Biochemist: The target is an SCP domain-containing protein from Chitinophagaceae: MVIVMLPACRKENHIERTVKSEMLAAVNALRQSGCACGSTQMPAVKPLRWNDTLALAALAHARDMNANNYFSHISPGGTSPIQRAIMLGYSGKYVTENIAKGYTSIKPLMQAWLQSEEHCKAMMDSAQTAIGAANVNSYWVQEFGH

The starting antibody Fv, with heavy (HC) and light (LC) chains each numbered sequentially, is: VH: QVQLLESGAELARPGASVKLSCKASGYTFFTYLVQWVRQRPGQGLEWIGAILALFDIIRYSQKFKGKATLTADTSSSTASMQLSSLASEDSAVYYCARITVEDSYWGQGTSVTVSS VL: DIQMTQSPSSLSASLGGKVTITCKANQDISNFLAWYQHKPGKGPRLLIYYASNLASGISSRFSGSGSGRDYSFSISNLEPEDAATYYCLQLLSSVLTFGGGTKLEIK

Structural biologist: Every structure and binding outcome here is predicted, not measured.

Biochemist: Is the variant with HC L54M, I57T and V101P a stronger binder?

Structural biologist: No, it's predicted to be weaker. HC Met54 keeps leucine's contacts with target Ala26, Met110 and Gln111 but loses Lys107. Thr57 gives up isoleucine's glancing contacts, and Pro101 rests against target Gln32 instead of Pro47. HC Arg59 also loses a hydrogen bond. No single substitution can be blamed.

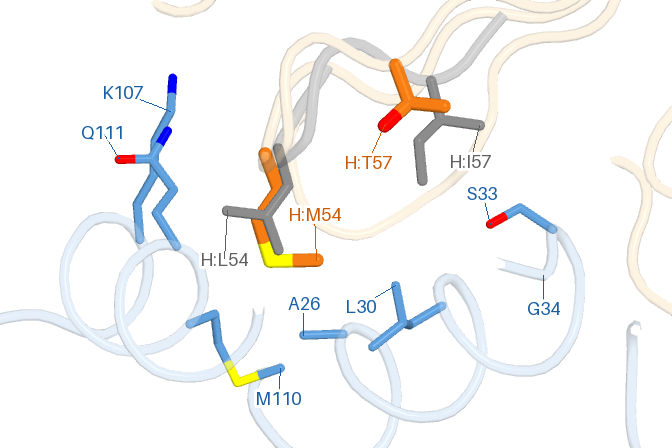
HC L54M and I57T near target Ala26, Lys107 and Met110, with old side chains gray, new ones orange and target residues blue. Here and below, any dashes link polar atoms that lie close in one sampled model; the description keeps to bonds found in a majority of the models.

Biochemist: Relative to the running best, still the starting design, is HC R59T tighter or looser?

Structural biologist: Looser, by prediction. HC Arg59 hydrogen-bonds to the backbone of target Ser33 and Gly34. Threonine makes no lasting contact, probably because it is too short to reach.

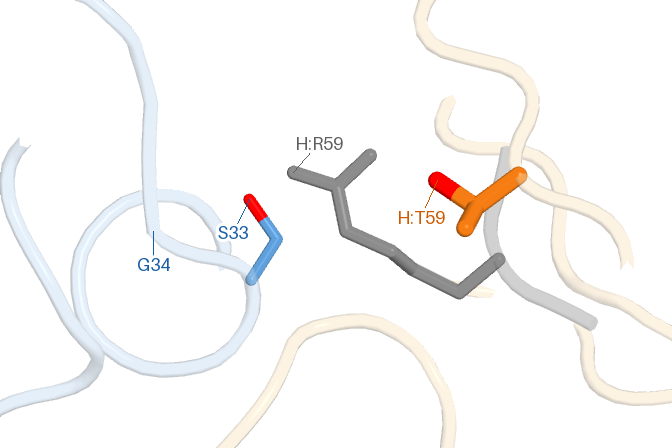
HC R59T with target Ser33 and Gly34.

Biochemist: How does HC F30E alter the interaction?

Structural biologist: The modelled interaction is greatly diminished. HC Phe30 lies against target Ile106 and Lys107, whereas glutamate settles on neither. HC Thr28 also loses target Glu22, and HC Leu54 loses Met110. A carboxylate seems a poor replacement for a nonpolar ring that may steady its neighbours.

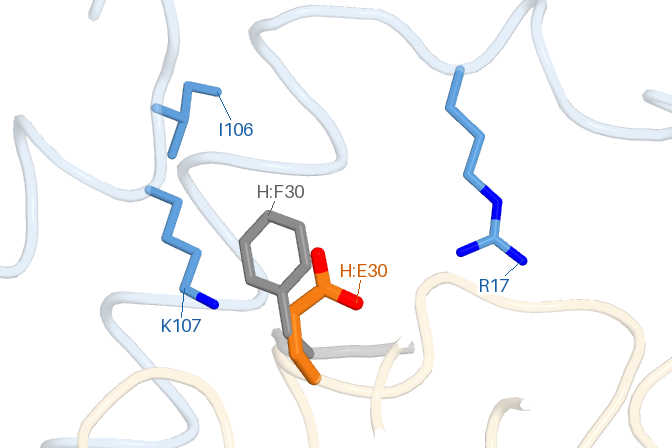
HC F30E with target Arg17, Ile106 and Lys107.

Biochemist: Does HC S104G with LC S30D and N53S leave binding unchanged?

Structural biologist: No, predicted binding goes up, making this the running best. Of the three, only LC Asp30 reaches the target, brushing the oppositely charged Lys46. The pose shifts: HC Tyr32 gains hydrogen bonds to target Ser21 and the Glu22 backbone, while HC Thr31 leaves Ala25 and Ala26. Charge pairing may help, but this round doesn't isolate it.

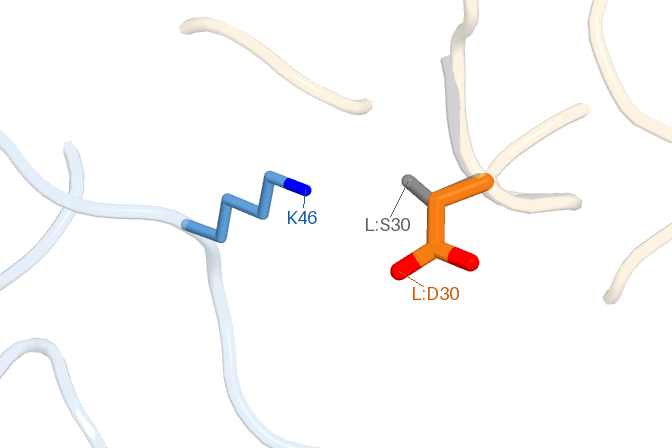
LC S30D with target Lys46, the old binder overlaid on the new pose.

Biochemist: Is the HC T31V variant a stronger binder?

Structural biologist: Yes, it's predicted to be stronger and becomes the running best. Both residues sit against target Glu22, so that contact doesn't explain the gain. Valine replaces a hydroxyl with a methyl, which may be easier to bury.

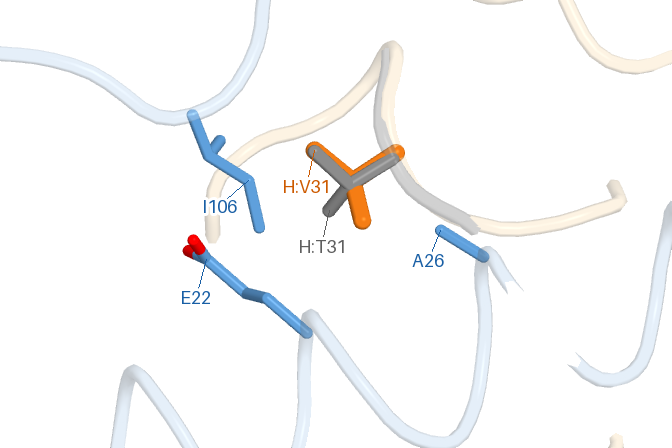
HC T31V with target Glu22, Ala26 and Ile106.

Biochemist: Is the variant with HC L52F, R98W and T100A tighter or looser?

Structural biologist: Neither; predicted affinity about matches the running best, which stays. HC Phe52 presses on target Ala29, which leucine only grazed. Trp98 trades arginine's faint contact with target Ser21 for packing on Ala25, and position 100 remains marginal. But the pose moves, HC Thr28 and Val31 lose their links to target Glu22, and HC Phe30 loses Lys107. Gains and losses may cancel.

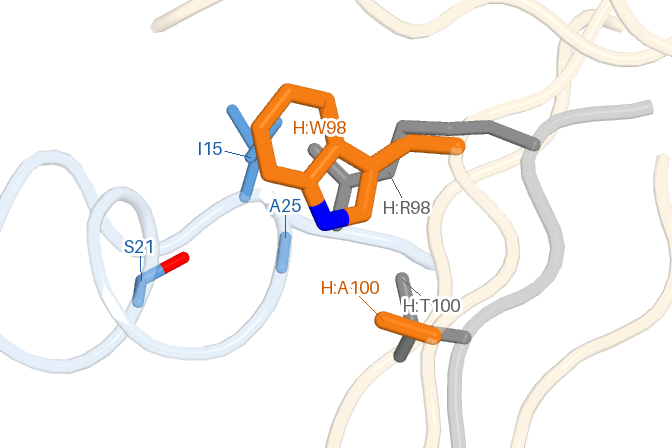
HC R98W and T100A with target Ile15, Ser21 and Ala25.

Biochemist: What does HC V31T with LC D30S and L92Y do to the interaction?

Structural biologist: It is sharply diminished in the prediction. Two of these undo earlier substitutions. Target Lys46 loses both its salt bridge with LC Asp30 and its packing with LC Leu92, and Tyr92 finds no partner. In the shifted pose, HC Thr31 meets target Ala26 instead of Glu22, and HC Tyr32 leaves Ser21. The lost charge pair plausibly contributes.

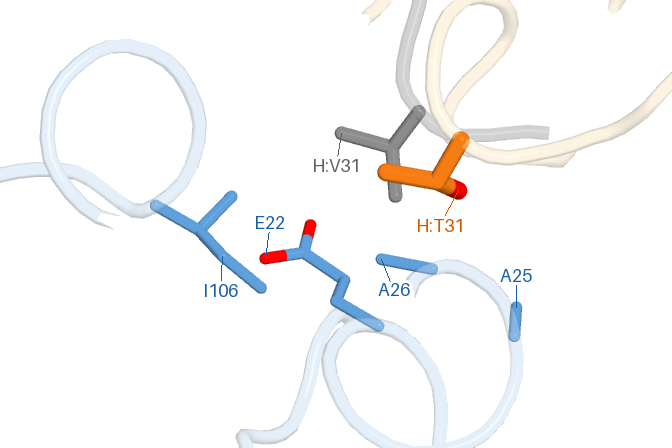
HC V31T with target Glu22, Ala25, Ala26 and Ile106.

Biochemist: Does HC Y32I with LC L91H and S94N leave binding unchanged?

Structural biologist: No, predicted binding falls steeply. HC Ile32 still touches target Glu22 and Ala25 but loses tyrosine's hydrogen bonds to Ser21 and the Glu22 backbone. Both LC replacements preserve their bonds to target Gln32. HC Leu54's backbone bond to target Gln111 also goes, so the cost may be spread out.

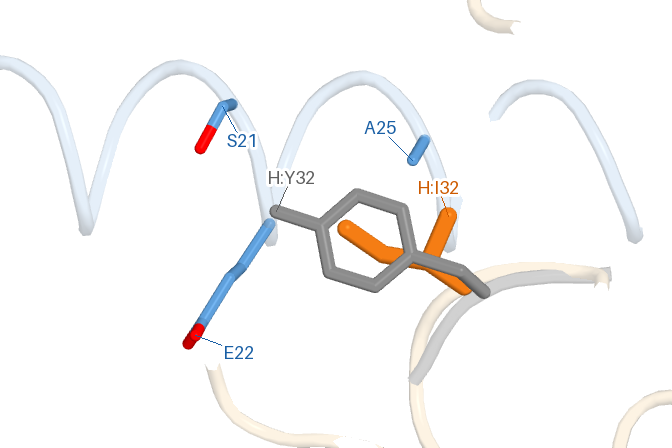
HC Y32I with target Ser21, Glu22 and Ala25.

Biochemist: Does HC Y32K and I57Q with LC Y50Q make a stronger binder?

Structural biologist: No, a weaker one is expected. HC Lys32 keeps a bond to target Ser21 and adds a salt bridge to Glu16, but loses Glu22. HC Gln57 replaces packing on target Ala29 and Ser33 with hydrogen bonds, while LC Gln50 still meets target Arg49. The Gln111 bond disappears again. New polar contacts may not repay the cost of shedding water.

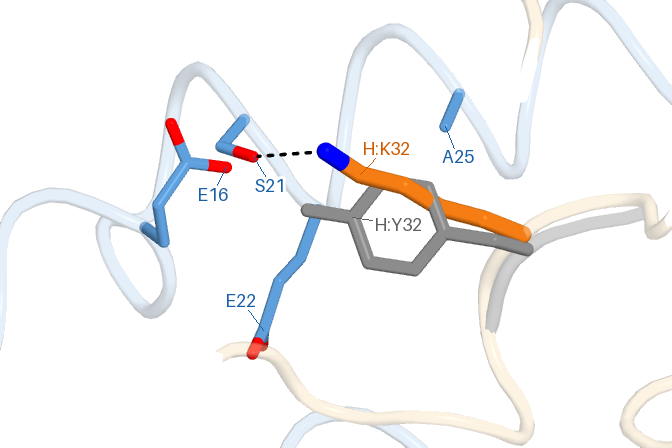
HC Y32K with target Glu16, Ser21, Glu22 and Ala25.

Biochemist: Is HC T28K with Y32D tighter or looser than the running best?

Structural biologist: Much looser, as modelled. HC Lys28 loses threonine's hydrogen bond to target Glu22 and forms no salt bridge in its place. HC Asp32 pairs with target Lys107 but abandons Ser21, Glu22 and Ala25. One charge pair apparently can't replace that fit.

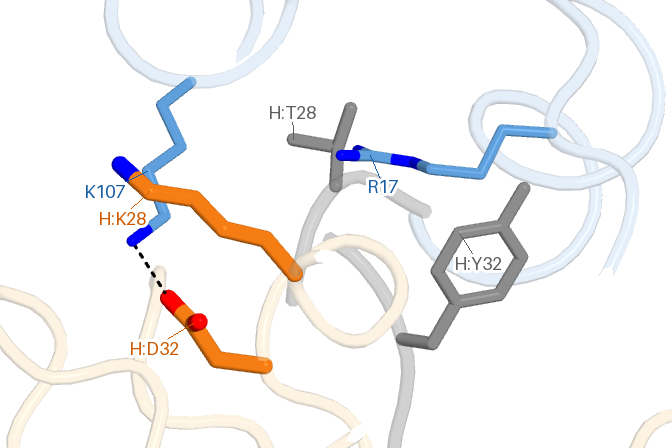
HC Y32D and T28K with target Arg17 and Lys107, the old binder overlaid on the new pose.

Biochemist: How do HC T28E, V31H and E102L alter the interaction?

Structural biologist: The computed interaction is greatly diminished. HC Glu28 loses the hydrogen bond to target Glu22 and puts like charges together. HC Leu102 touches target Lys20 but forfeits glutamate's salt bridge to it, and the Gln111 bond goes. HC His31 adds bonds to target Glu22 and the Lys107 backbone, seemingly without compensating.

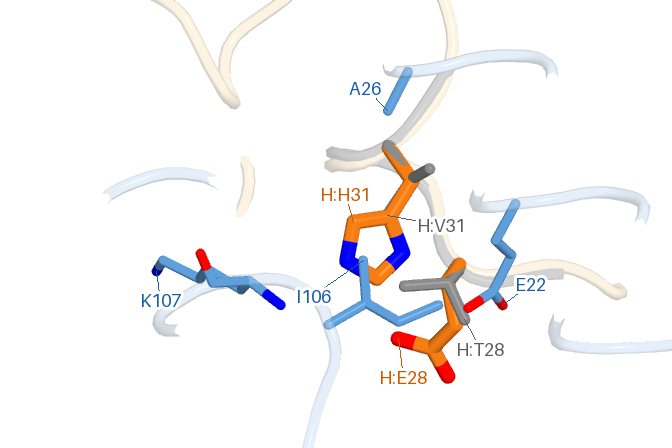
HC V31H and T28E with target Glu22, Ala26, Ile106 and Lys107.

Biochemist: Is binding unchanged by HC Y32N and R59Y with LC S94N?

Structural biologist: No, predicted binding drops a long way. HC Asn32 only skims target Glu22 and Ala25, losing Ser21. HC Tyr59 bonds to the backbone of target Ser33, which arginine hardly reaches in this pose, and LC Asn94 keeps target Gln32. HC Leu54 loses target Lys107 and Gln111. Removing the ring at HC 32 is a suspect, though never tested alone.

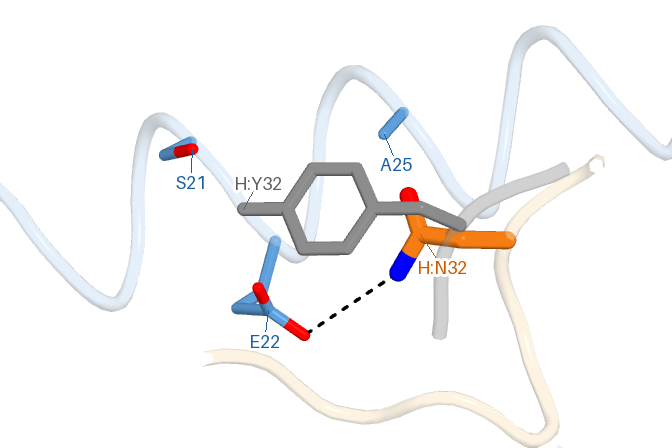
HC Y32N with target Ser21, Glu22 and Ala25.

Biochemist: Is the variant with HC I57R and LC D30N and L92F stronger?

Structural biologist: No, it's predicted to be far weaker. HC Arg57 exchanges packing on target Ala29 and Ser33 for hydrogen bonds to Ser33 and Gly34. Neutral LC Asn30 loses the salt bridge to target Lys46, and LC Phe92 leaves that lysine too, just grazing Ala44. The pose also shifts. Again, losing the charge pair may matter.

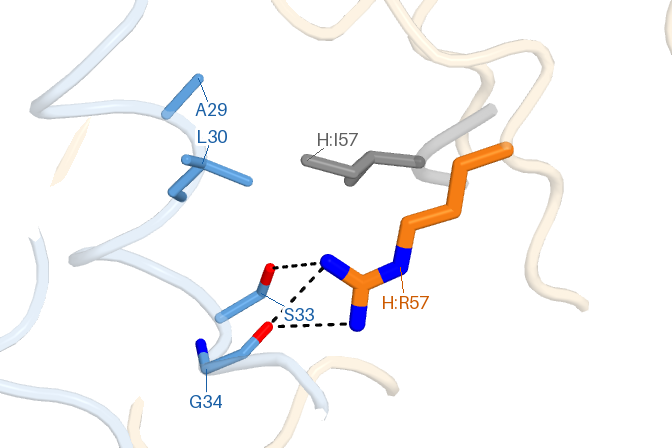
HC I57R with target Ala29, Leu30, Ser33 and Gly34.

Biochemist: Is LC F32S with L92K tighter or looser than the running best?

Structural biologist: Tighter, by prediction, so it is carried forward. LC Ser32 gives up phenylalanine's packing on target Pro47 and Arg49, and LC Lys92 leaves Lys46 for a faint touch on Ala44. Those contacts don't explain the gain. The pose shifts, HC Val31 settles on target Ala25 and Ala26, and HC Tyr32 loses Ser21. The previous round moves similarly, but here LC Asp30 keeps its salt bridge, which may help account for the difference.

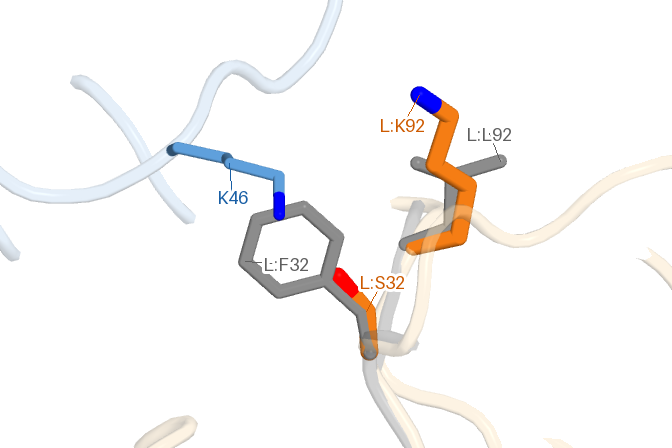
LC F32S and L92K with target Lys46, the old binder overlaid on the new pose.

Biochemist: Which design is best overall?

Structural biologist: That one, carrying HC T31V and S104G with LC S30D, F32S, N53S and L92K. It is predicted to bind far better than the start, with a confidently modelled interface: VH: QVQLLESGAELARPGASVKLSCKASGYTFFVYLVQWVRQRPGQGLEWIGAILALFDIIRYSQKFKGKATLTADTSSSTASMQLSSLASEDSAVYYCARITVEDGYWGQGTSVTVSS VL: DIQMTQSPSSLSASLGGKVTITCKANQDIDNSLAWYQHKPGKGPRLLIYYASSLASGISSRFSGSGSGRDYSFSISNLEPEDAATYYCLQLKSSVLTFGGGTKLEIK

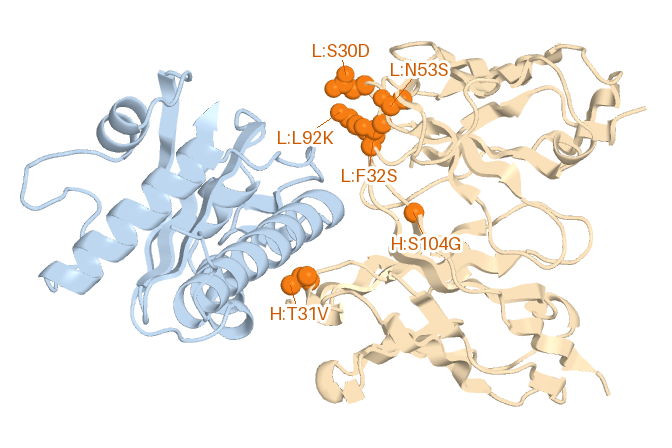
The final complex, target pale blue and binder pale orange, with side chains that differ from the start as orange spheres.

Biochemist: What does this target want from a binder?

Structural biologist: The predictions favor nonpolar side chains against its helices: HC Phe30 on target Ile106 and Lys107, HC Val31 and Tyr32 around Ala25, and HC Leu54 and Phe55 around Met110, with Leu54's backbone bonded to Gln111. They favor polar partners nearby: HC Thr28 for target Glu22, the long HC Arg59 for the Ser33 and Gly34 backbone, and acidic LC Asp30 for Lys46.

Single substitutions argue against glutamate at HC 30 and threonine at HC 59, and for valine over threonine at HC 31. Less certainly, since they come in combinations, the predictions disfavor replacing HC Tyr32 or Ile57, charging HC 28, or neutralizing LC Asp30. Extra hydrogen bonds and salt bridges don't guarantee better predicted binding.